The starting design was an 81-residue helical minibinder directed at a DinB-like domain-containing protein from Actinomycetes.

Target sequence: MDTKELLHAYQELLAEAELITDAPPLAESDRTQIDWILAHIALSDRALADAGRAVIAGREARLDNTQAMSKSEIGRILRSTTHAERAELVRRNAMELVDLLALTPDEAADATVRARLVNREGAVVFDQDLKWGDLIRVRAKEHIPGHAATLRSRKGTQTGP

Starting design: MTEAERVEVAEHLLFIALFYLLLAPDPTREELEASLAFLEELLRDMEADDRAGRPSPMADYVNLAGARNMVKVARKELAKK

Predicted structure:
């Protein structure tokens, strides 16, 4: 499957993450949102890669964002990693997904994936079949760029000495 | 604009609305209002199709129960603002 747009979206996100430093302090709410975003993306990259492996194997594929929205799972990552380590986790997991897609035949974009999406409270908001290609297109065009824009906006509130 | 292009635009707007409901850590009131306005229009169209016995052109992207639930969630989130 074509990966150029998805790879570009991750490169933009990681460039924004690299520009965020501790040296001018951020407001606590901005830091919390930045930290959440990186942990969330790292977890959702794994969920997508798991779904993609099922697609390639011709098995029933499912996407479940419960872990990627889990306060306890995100909290565990934040307690055990630094900002730089979270950015590296995002890069590693994103490249695993991108490499998987590069090996995936174009016709697999029509494969059905059951997407079950929960909000931050754990309530199911969306639960139905989608095409694998549509999930990847949305991640490349909307999901990752949206988070990159949020990182850019929150970084813009940093003040220097 | 072709019917296929209209469906693609509507799909795009649906996934933007999902982004602000699920993934944005602190969406603005304006972002939630825009998302809710789109979801309410989508729901009205889908309910009209359902009443008429017509298949929804959005059925590959969202079913009626899903659209109703997204409107409910969007209203709840907006009320917190």
């Amino acid at each position: 499957m074509d990966t150029k747009e998805l790879l570009h979206a991750y490169q933009e996100l990681l460039a924004e993450a690299e520009l965020i430093t501790d040296a001018p302090p951020l407001a606590e709410s901005d830091r919390t949102q930045i930290d959440w975003i990186l942990a969330h993306i790292a977890l959702s990259d794994r969920a997508l890669a798991d779904a993609g492996r099922a697609v390639i194997a011709g098995r029933e594929a499912r996407l479940d964002n419960t872990q990627a929205m889990s306060k306890s799972e995100i909290g565990r990552i934040l307690r055990s990693t630094t900002h730089a380590e979270r950015a590296e986790l995002v890069r590693r997991n994103a490249m695993e997904l991108v490499d998987l897609l590069a090996l995936t035949p174009d016709e697999a974009a029509d494969a059905t994936v059951r997407a079950r999406l929960v909000n931050r409270e754990g309530a199911v908001v969306f639960d139905q079949d989608l095409k694998w290609g549509d999930l990847i297109r949305v991640r490349a065009k909307e999901h990752i760029p949206g988070h990159a824009a949020t990182l850019r906006s929150r970084k813009g509130t940093q003040t220097g000495p | 604009m072709t019917e296929a292009e209209r469906v693609e635009v509507a799909e795009h707007l649906l996934f933007i609305a999902l982004f602000y409901l699920l993934l944005a850590p602190d969406p603005t009131r304006e972002e939630l209002e825009a998302s809710l306005a789109f979801l309410e229009e989508l729901l009205r169209d889908m309910e009209a199709d359902d009443r008429a016995g017509r298949p929804s052109p959005m059925a590959d992207y969202v079913n009626l129960a899903g659209a109703r639930n997204m409107v409910k969630v969007a209203r709840k989130e907006l009320a917190k603002k």

Binder helix 1 supplied most of the interface, laying F15, L18, F19 and L22 across the target's helices and strands. Binder loop residues Y61 and N63 made backbone hydrogen bonds with target Q128, and helix 3 met the strand around target V125. All structures and outcomes came from computational prediction, with nothing measured in a laboratory. Each round modified the parent, the best design up to that point.

## Round 1: position 61

Mutating Y to P at position 61 was predicted to impair recognition of the target severely. Binder Y61 had made a backbone hydrogen bond with target Q128, whereas the variant could not be placed reliably. Proline lacks an amide hydrogen and restricts the backbone, so it may have distorted this loop. The parent was kept.

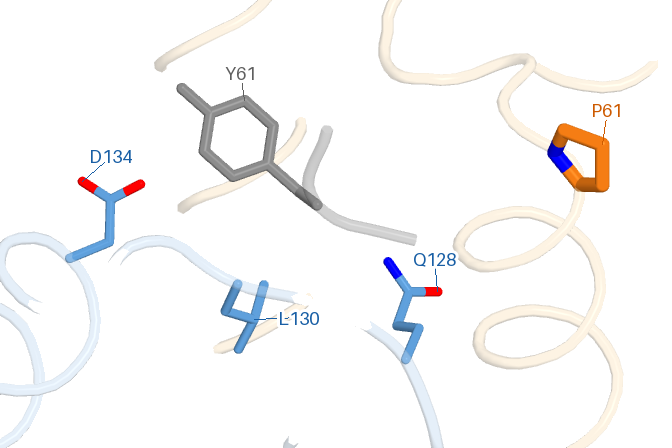
Y to P at position 61, overlaid on the parent's pose, with the old side chain gray, the new one orange and target Q128, L130 and D134 blue. Here and below, any dashes link polar atoms that lie close in one sampled model; the text counts only contacts that most of the models share.

## Round 2: position 23

Swapping L to D at position 23 gave a stronger predicted binder, which became the parent. At the end of helix 1, leucine had rested against target H40 and H143. Aspartate kept both contacts and hydrogen-bonded to each histidine, while binder L14 gained packing and binder H12 lost its bond to target E142. Leucine may have fitted this polar site poorly, although the new hydrogen bonds need not explain the gain.

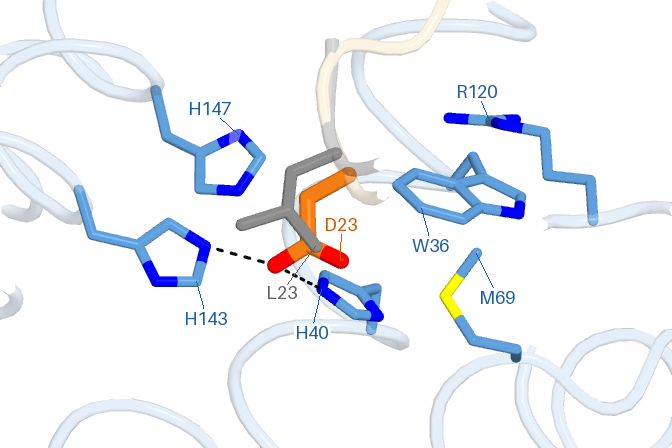
L to D at position 23, with target H40, R120 and H143.

## Round 3: position 63

The mutation N to W at position 63 was computed to be strongly affinity-reducing and was discarded. Asparagine had hydrogen-bonded to target Q128; with tryptophan, no dependable binding arrangement emerged. The bulky indole probably could not be accommodated where the binder loop met the target strand.

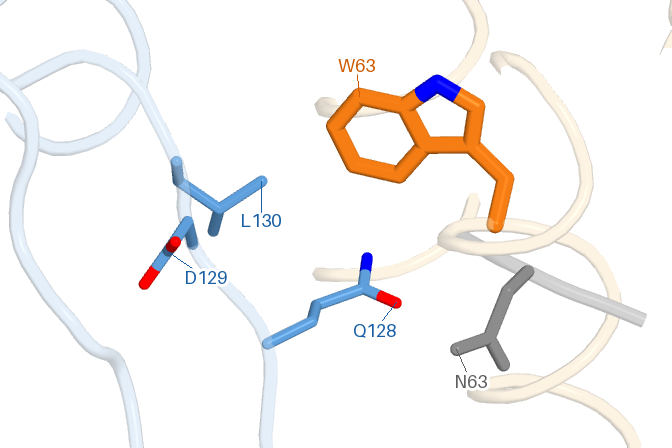
N to W at position 63, with target Q128, D129 and L130.

## Round 4: positions 19 and 22

According to the model, F to A at position 19 with L to M at position 22 decreased binding, so the parent stood. In helix 1, F19 had covered target H143, G146 and H147, whereas alanine made no lasting contact. Methionine retained target L117 and V125 but lost V118. Removal of the aromatic ring was a plausible cause, though neither mutation was tested alone.

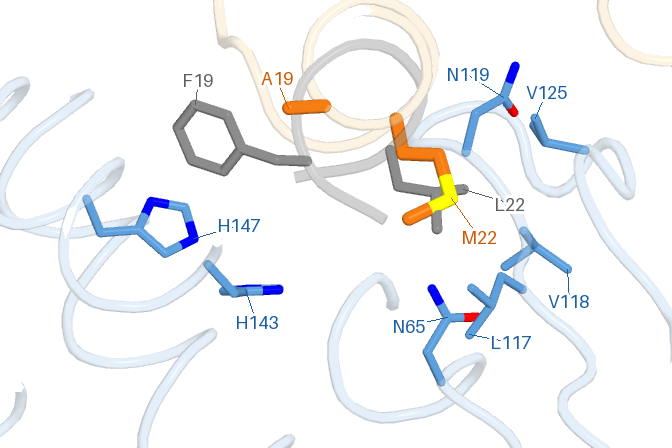
F to A at position 19 and L to M at position 22, with target L117, V125, H143 and H147.

## Round 5: position 11

With E to W at position 11, the binder's predicted hold tightened, and the mutation was carried forward. This helix 1 glutamate had formed a salt bridge with target R137 and touched K141. Tryptophan lay against target R137, V138 and K141, while binder E8 took over the salt bridge. Arginine and lysine have long hydrocarbon stems, which likely suited a broad ring.

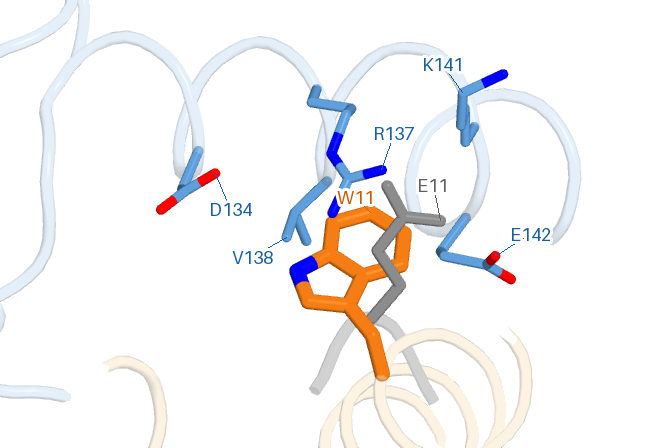
E to W at position 11, with target R137, V138 and K141.

## Round 6: position 60

After mutation of D to E at position 60, predicted recognition continued essentially unaltered, and the parent was retained. The loop aspartate had only grazed target D129 and L130. The longer glutamate formed a salt bridge with target K131 but also approached target D134, so attraction and repulsion may have cancelled.

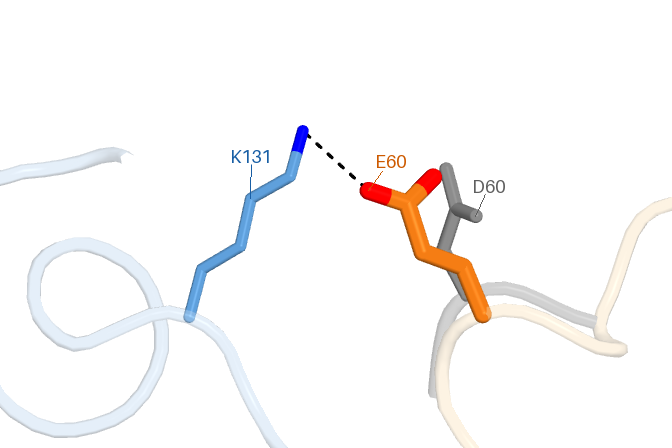
D to E at position 60, with target K131.

## Round 7: position 22

Changing L to V at position 22 yielded a stronger binder in the model, and a new parent. Leucine had contacted target L117, V118, N119 and V125; valine kept only L117 and V125. Binder L18 now reached target L117, while binder Y61 lost its backbone bond to target Q128. The shorter side chain may have let helix 1 settle better against these hydrophobic strand residues.

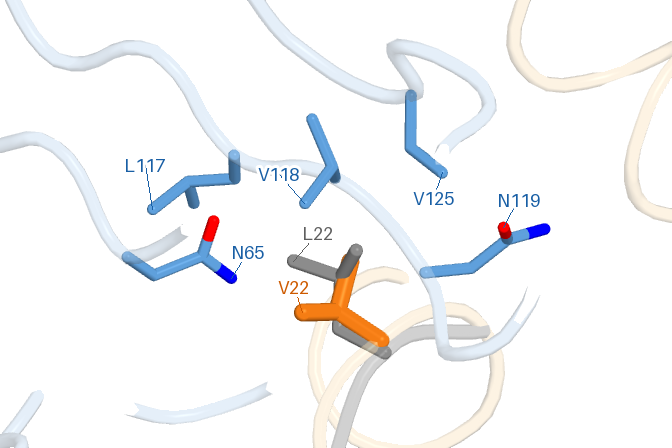
L to V at position 22, with target L117, V118, N119 and V125.

## Round 8: positions 16 and 66

Together, I to R at position 16 and G to V at position 66 were predicted to be affinity-enhancing, and both entered the parent. In helix 1, arginine preserved isoleucine's packing against target E142 and added a salt bridge to it. In helix 3, glycine had scarcely reached target Q128, whereas valine pressed against F126 and Q128. Binder Y61 also regained its backbone bond and met target D134. Charge pairing, added packing or both could have been responsible.

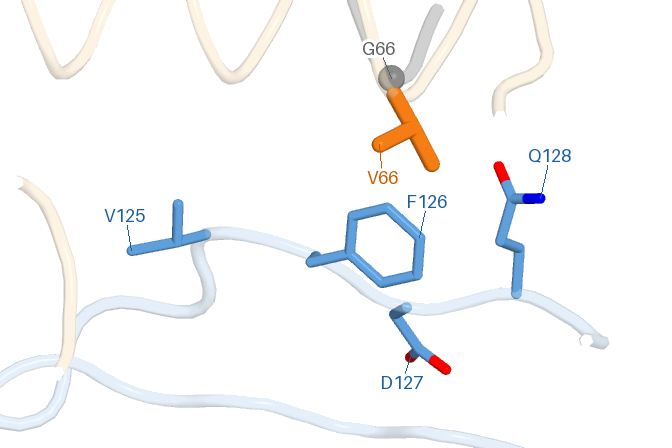
G to V at position 66, with target V125, F126, D127 and Q128.

## Round 9: position 26

In the model, D to S at position 26 left binding about the same, and it was not adopted. Both loop residues merely brushed target Q33 and R154, suggesting that a charge at this peripheral position contributed little.

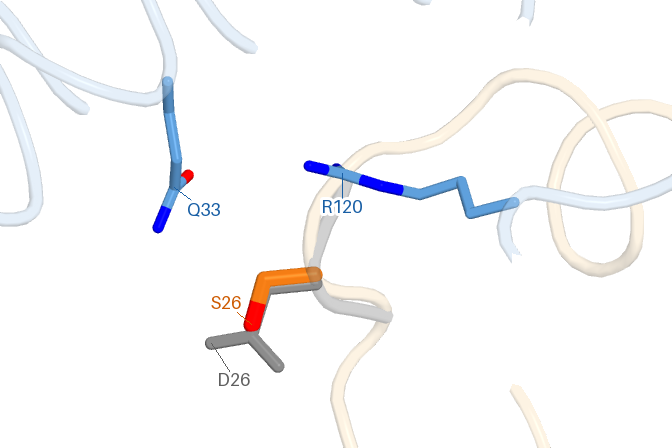
D to S at position 26, with target Q33 and R120.

## Round 10: position 61

With Y to F at position 61, the binder's computed grip held steady, and the parent stayed. Phenylalanine reproduced tyrosine's backbone bond with target Q128 and its packing against target D134. The hydroxyl therefore appeared dispensable, consistent with proline having disturbed the backbone in round 1.

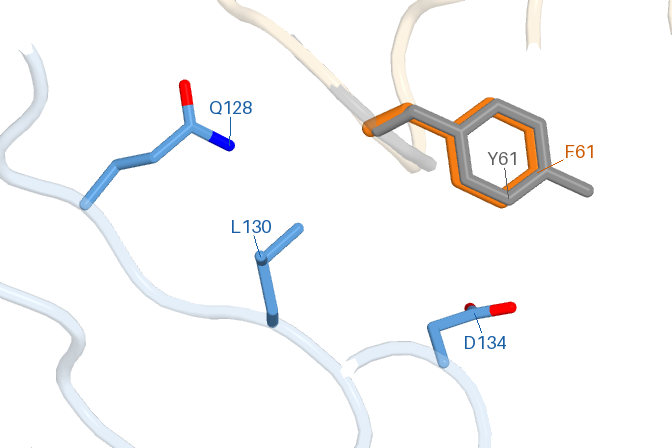
Y to F at position 61, with target Q128, L130 and D134.

## Round 11: position 24

Mutating A to E at position 24 was expected to leave recognition much as it was, and alanine was kept. This loop residue had only skimmed target R120. Glutamate gained packing and a hydrogen bond with target T150 and a salt bridge with R154, while binder V22 lost target L117. That loss, or the cost of stripping water from charged groups, may have offset the additions.

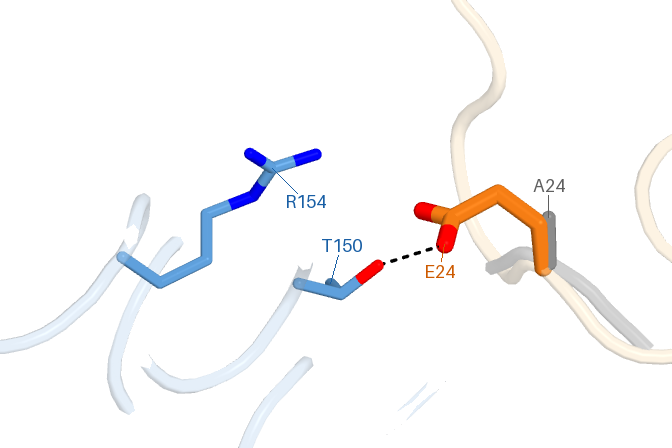
A to E at position 24, with target T150 and R154.

## Round 12: positions 61 and 63

Combining Y to F at position 61 with N to A at position 63 gave an equally good predicted binder, which did not replace the parent. F61 kept tyrosine's contacts. Alanine lost asparagine's side-chain hydrogen bond to target Q128 but preserved the backbone one. The amide side chain thus seemed optional, pointing to bulk as the problem in round 3.

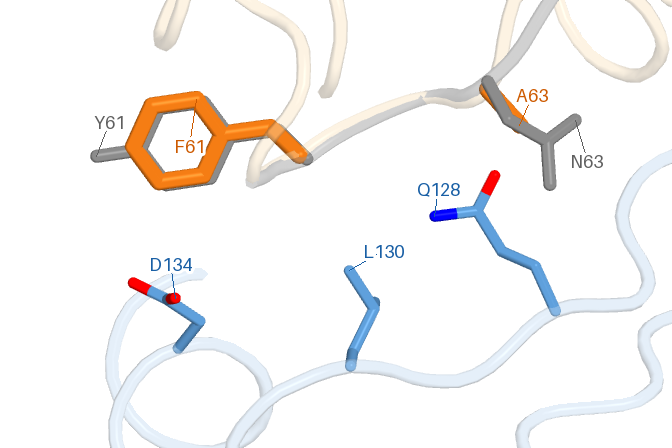
Y to F at position 61 and N to A at position 63, with target Q128, L130 and D134.

## Round 13: positions 15 and 23

The pairing of F to V at position 15 and D to L at position 23 was modelled as affinity-reducing and was dropped. Valine kept phenylalanine's contact with target V138 but exchanged hydrophobic L130 for charged E142. Leucine lay against target H40 and H143 without aspartate's hydrogen bond to H40. Round 2 suggested that leucine contributed to the decline, but the effect of valine was not isolated.

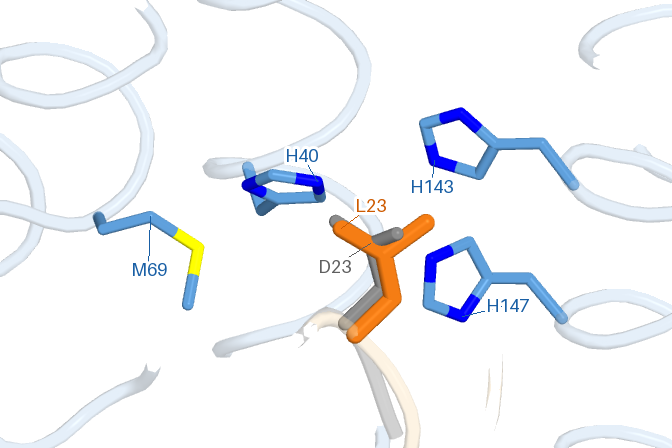
D to L at position 23, with target H40, M69, H143 and H147.

## Round 14: position 19

According to the prediction, F to Y at position 19 left binding largely unaffected, so phenylalanine remained. Tyrosine covered the same target residues, H143, G146 and H147, and added hydrogen bonds to H147, T150 and the backbone of G146 and H147. The shared ring probably supplied what mattered, with the hydroxyl trading bonds to water for bonds to protein.

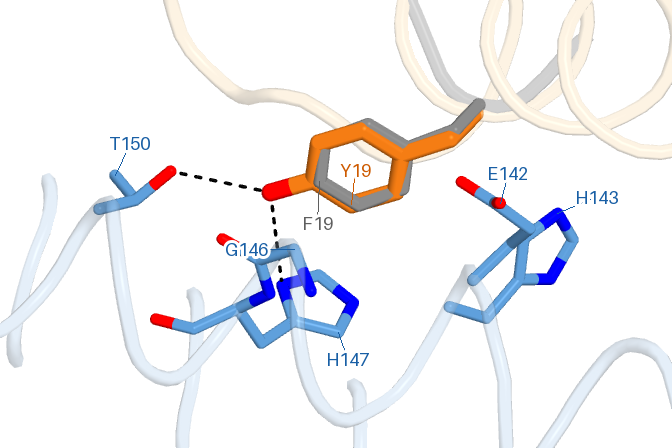
F to Y at position 19, with target H143, G146, H147 and T150.

## Round 15: position 60

With D to T at position 60, the predicted hold neither tightened nor loosened appreciably, and the parent was unchanged. Aspartate had made glancing contact with target L130, and threonine did little more with Q128 and L130. This loop side chain seemed too marginal to matter.

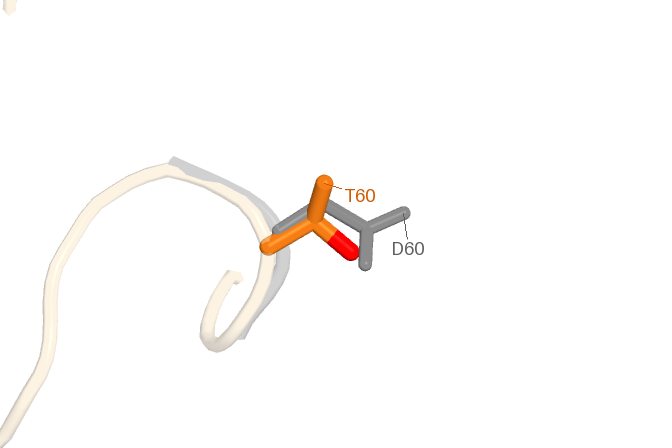
D to T at position 60, with no target residue near enough to be drawn.

## Round 16: position 23

On mutation of D to A at position 23, modelled recognition remained about level, and aspartate was retained. Alanine gave up the hydrogen bond to target H40 and the packing against H143, leaving only faint contacts with these and with W36 and H147. The gain in round 2 may therefore have owed more to removing leucine than to adding hydrogen bonds.

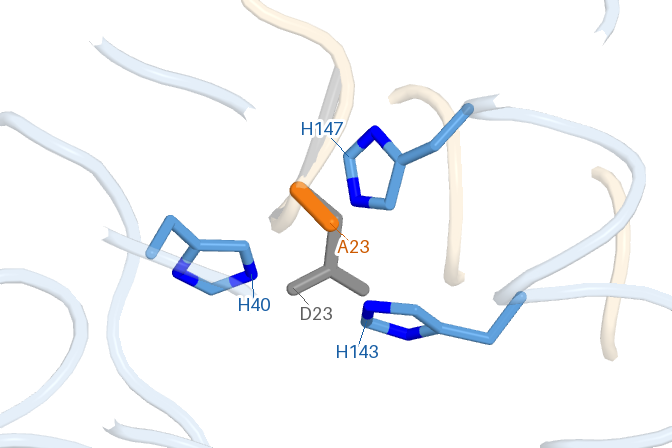
D to A at position 23, with target H40, H143 and H147.

## Round 17: positions 9 and 61

Introducing V to L at position 9 and Y to F at position 61 produced a binder of similar predicted strength, and neither was carried forward. Position 9, in helix 1, had no persistent target contact with either side chain. F61 again matched tyrosine at target Q128 and D134.

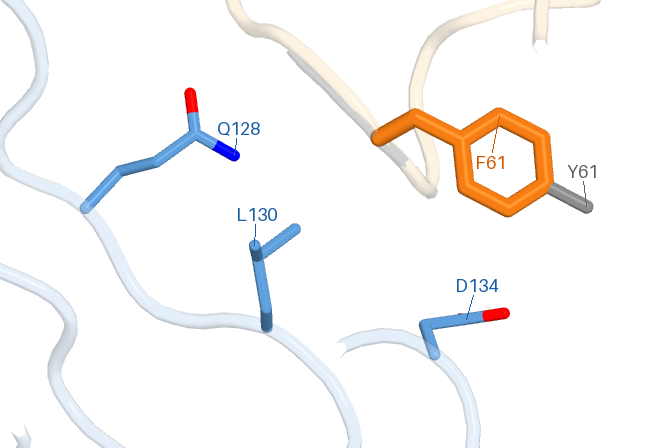
Y to F at position 61, with target Q128, L130 and D134.

## Round 18: positions 23 and 61

Jointly, D to F at position 23 and Y to F at position 61 were computed to be affinity-neutral, leaving the parent in place. F23 lost the hydrogen bond to target H40 but packed against H40, L117 and H143, while F61 behaved as before. Tolerance of phenylalanine argued against a simple size or polarity rule at position 23, and the contacts did not explain why leucine had fared worse.

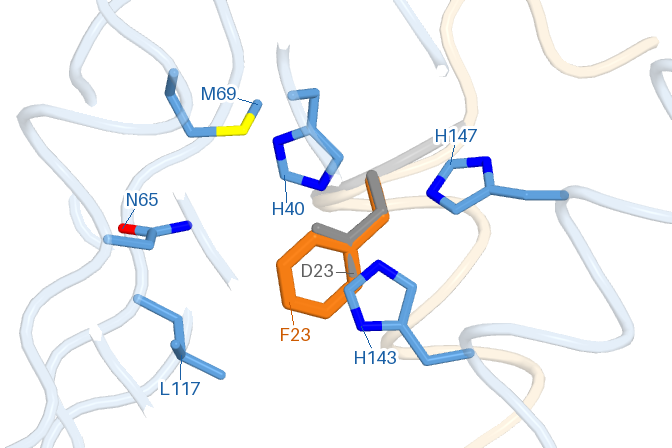
D to F at position 23, with target H40, L117 and H143.

## The resulting design and the target's preferences

The best design was the parent established in round 8, which was predicted to bind far better than the start. It carried E to W at position 11, I to R at position 16, L to V at position 22, L to D at position 23 and G to V at position 66.

Final design: MTEAERVEVAWHLLFRALFYLVDAPDPTREELEASLAFLEELLRDMEADDRAGRPSPMADYVNLAVARNMVKVARKELAKK

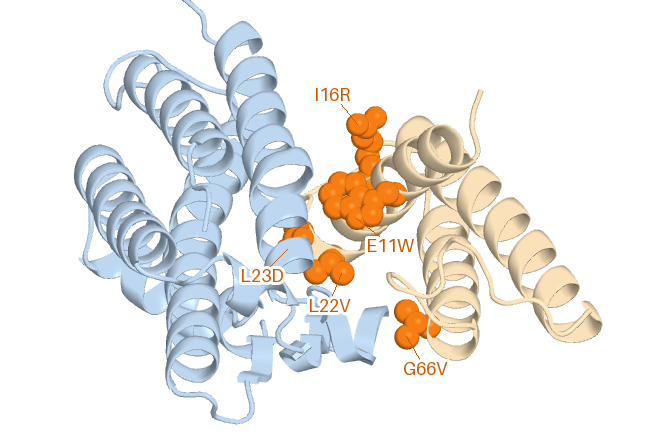
The final complex, with the target pale blue, the binder pale orange and side chains that differ from the start as orange spheres.

The predictions favored a largely hydrophobic face on binder helix 1: tryptophan at 11 against target R137, V138 and K141, an aromatic ring at 19 over target H143, G146 and H147, and compact valine at 22 beside target L117 and V125. Binder F15 and L18 completed this face, though neither was tested alone. Arginine at 16, opposite target E142, and valine at 66, against target F126 and Q128, were favored as a pair.

In the binder loop beside target Q128, the predictions accepted tyrosine or phenylalanine at 61 and a modest side chain, asparagine or alanine, at 63. Position 23 tolerated aspartate, alanine or phenylalanine, and extra polar contacts from 19, 24 or 60 brought no clear benefit. The changes to avoid were proline at 61, tryptophan at 63, leucine at 23 and, on the less direct evidence of paired mutations, loss of the aromatic rings at 15 and 19.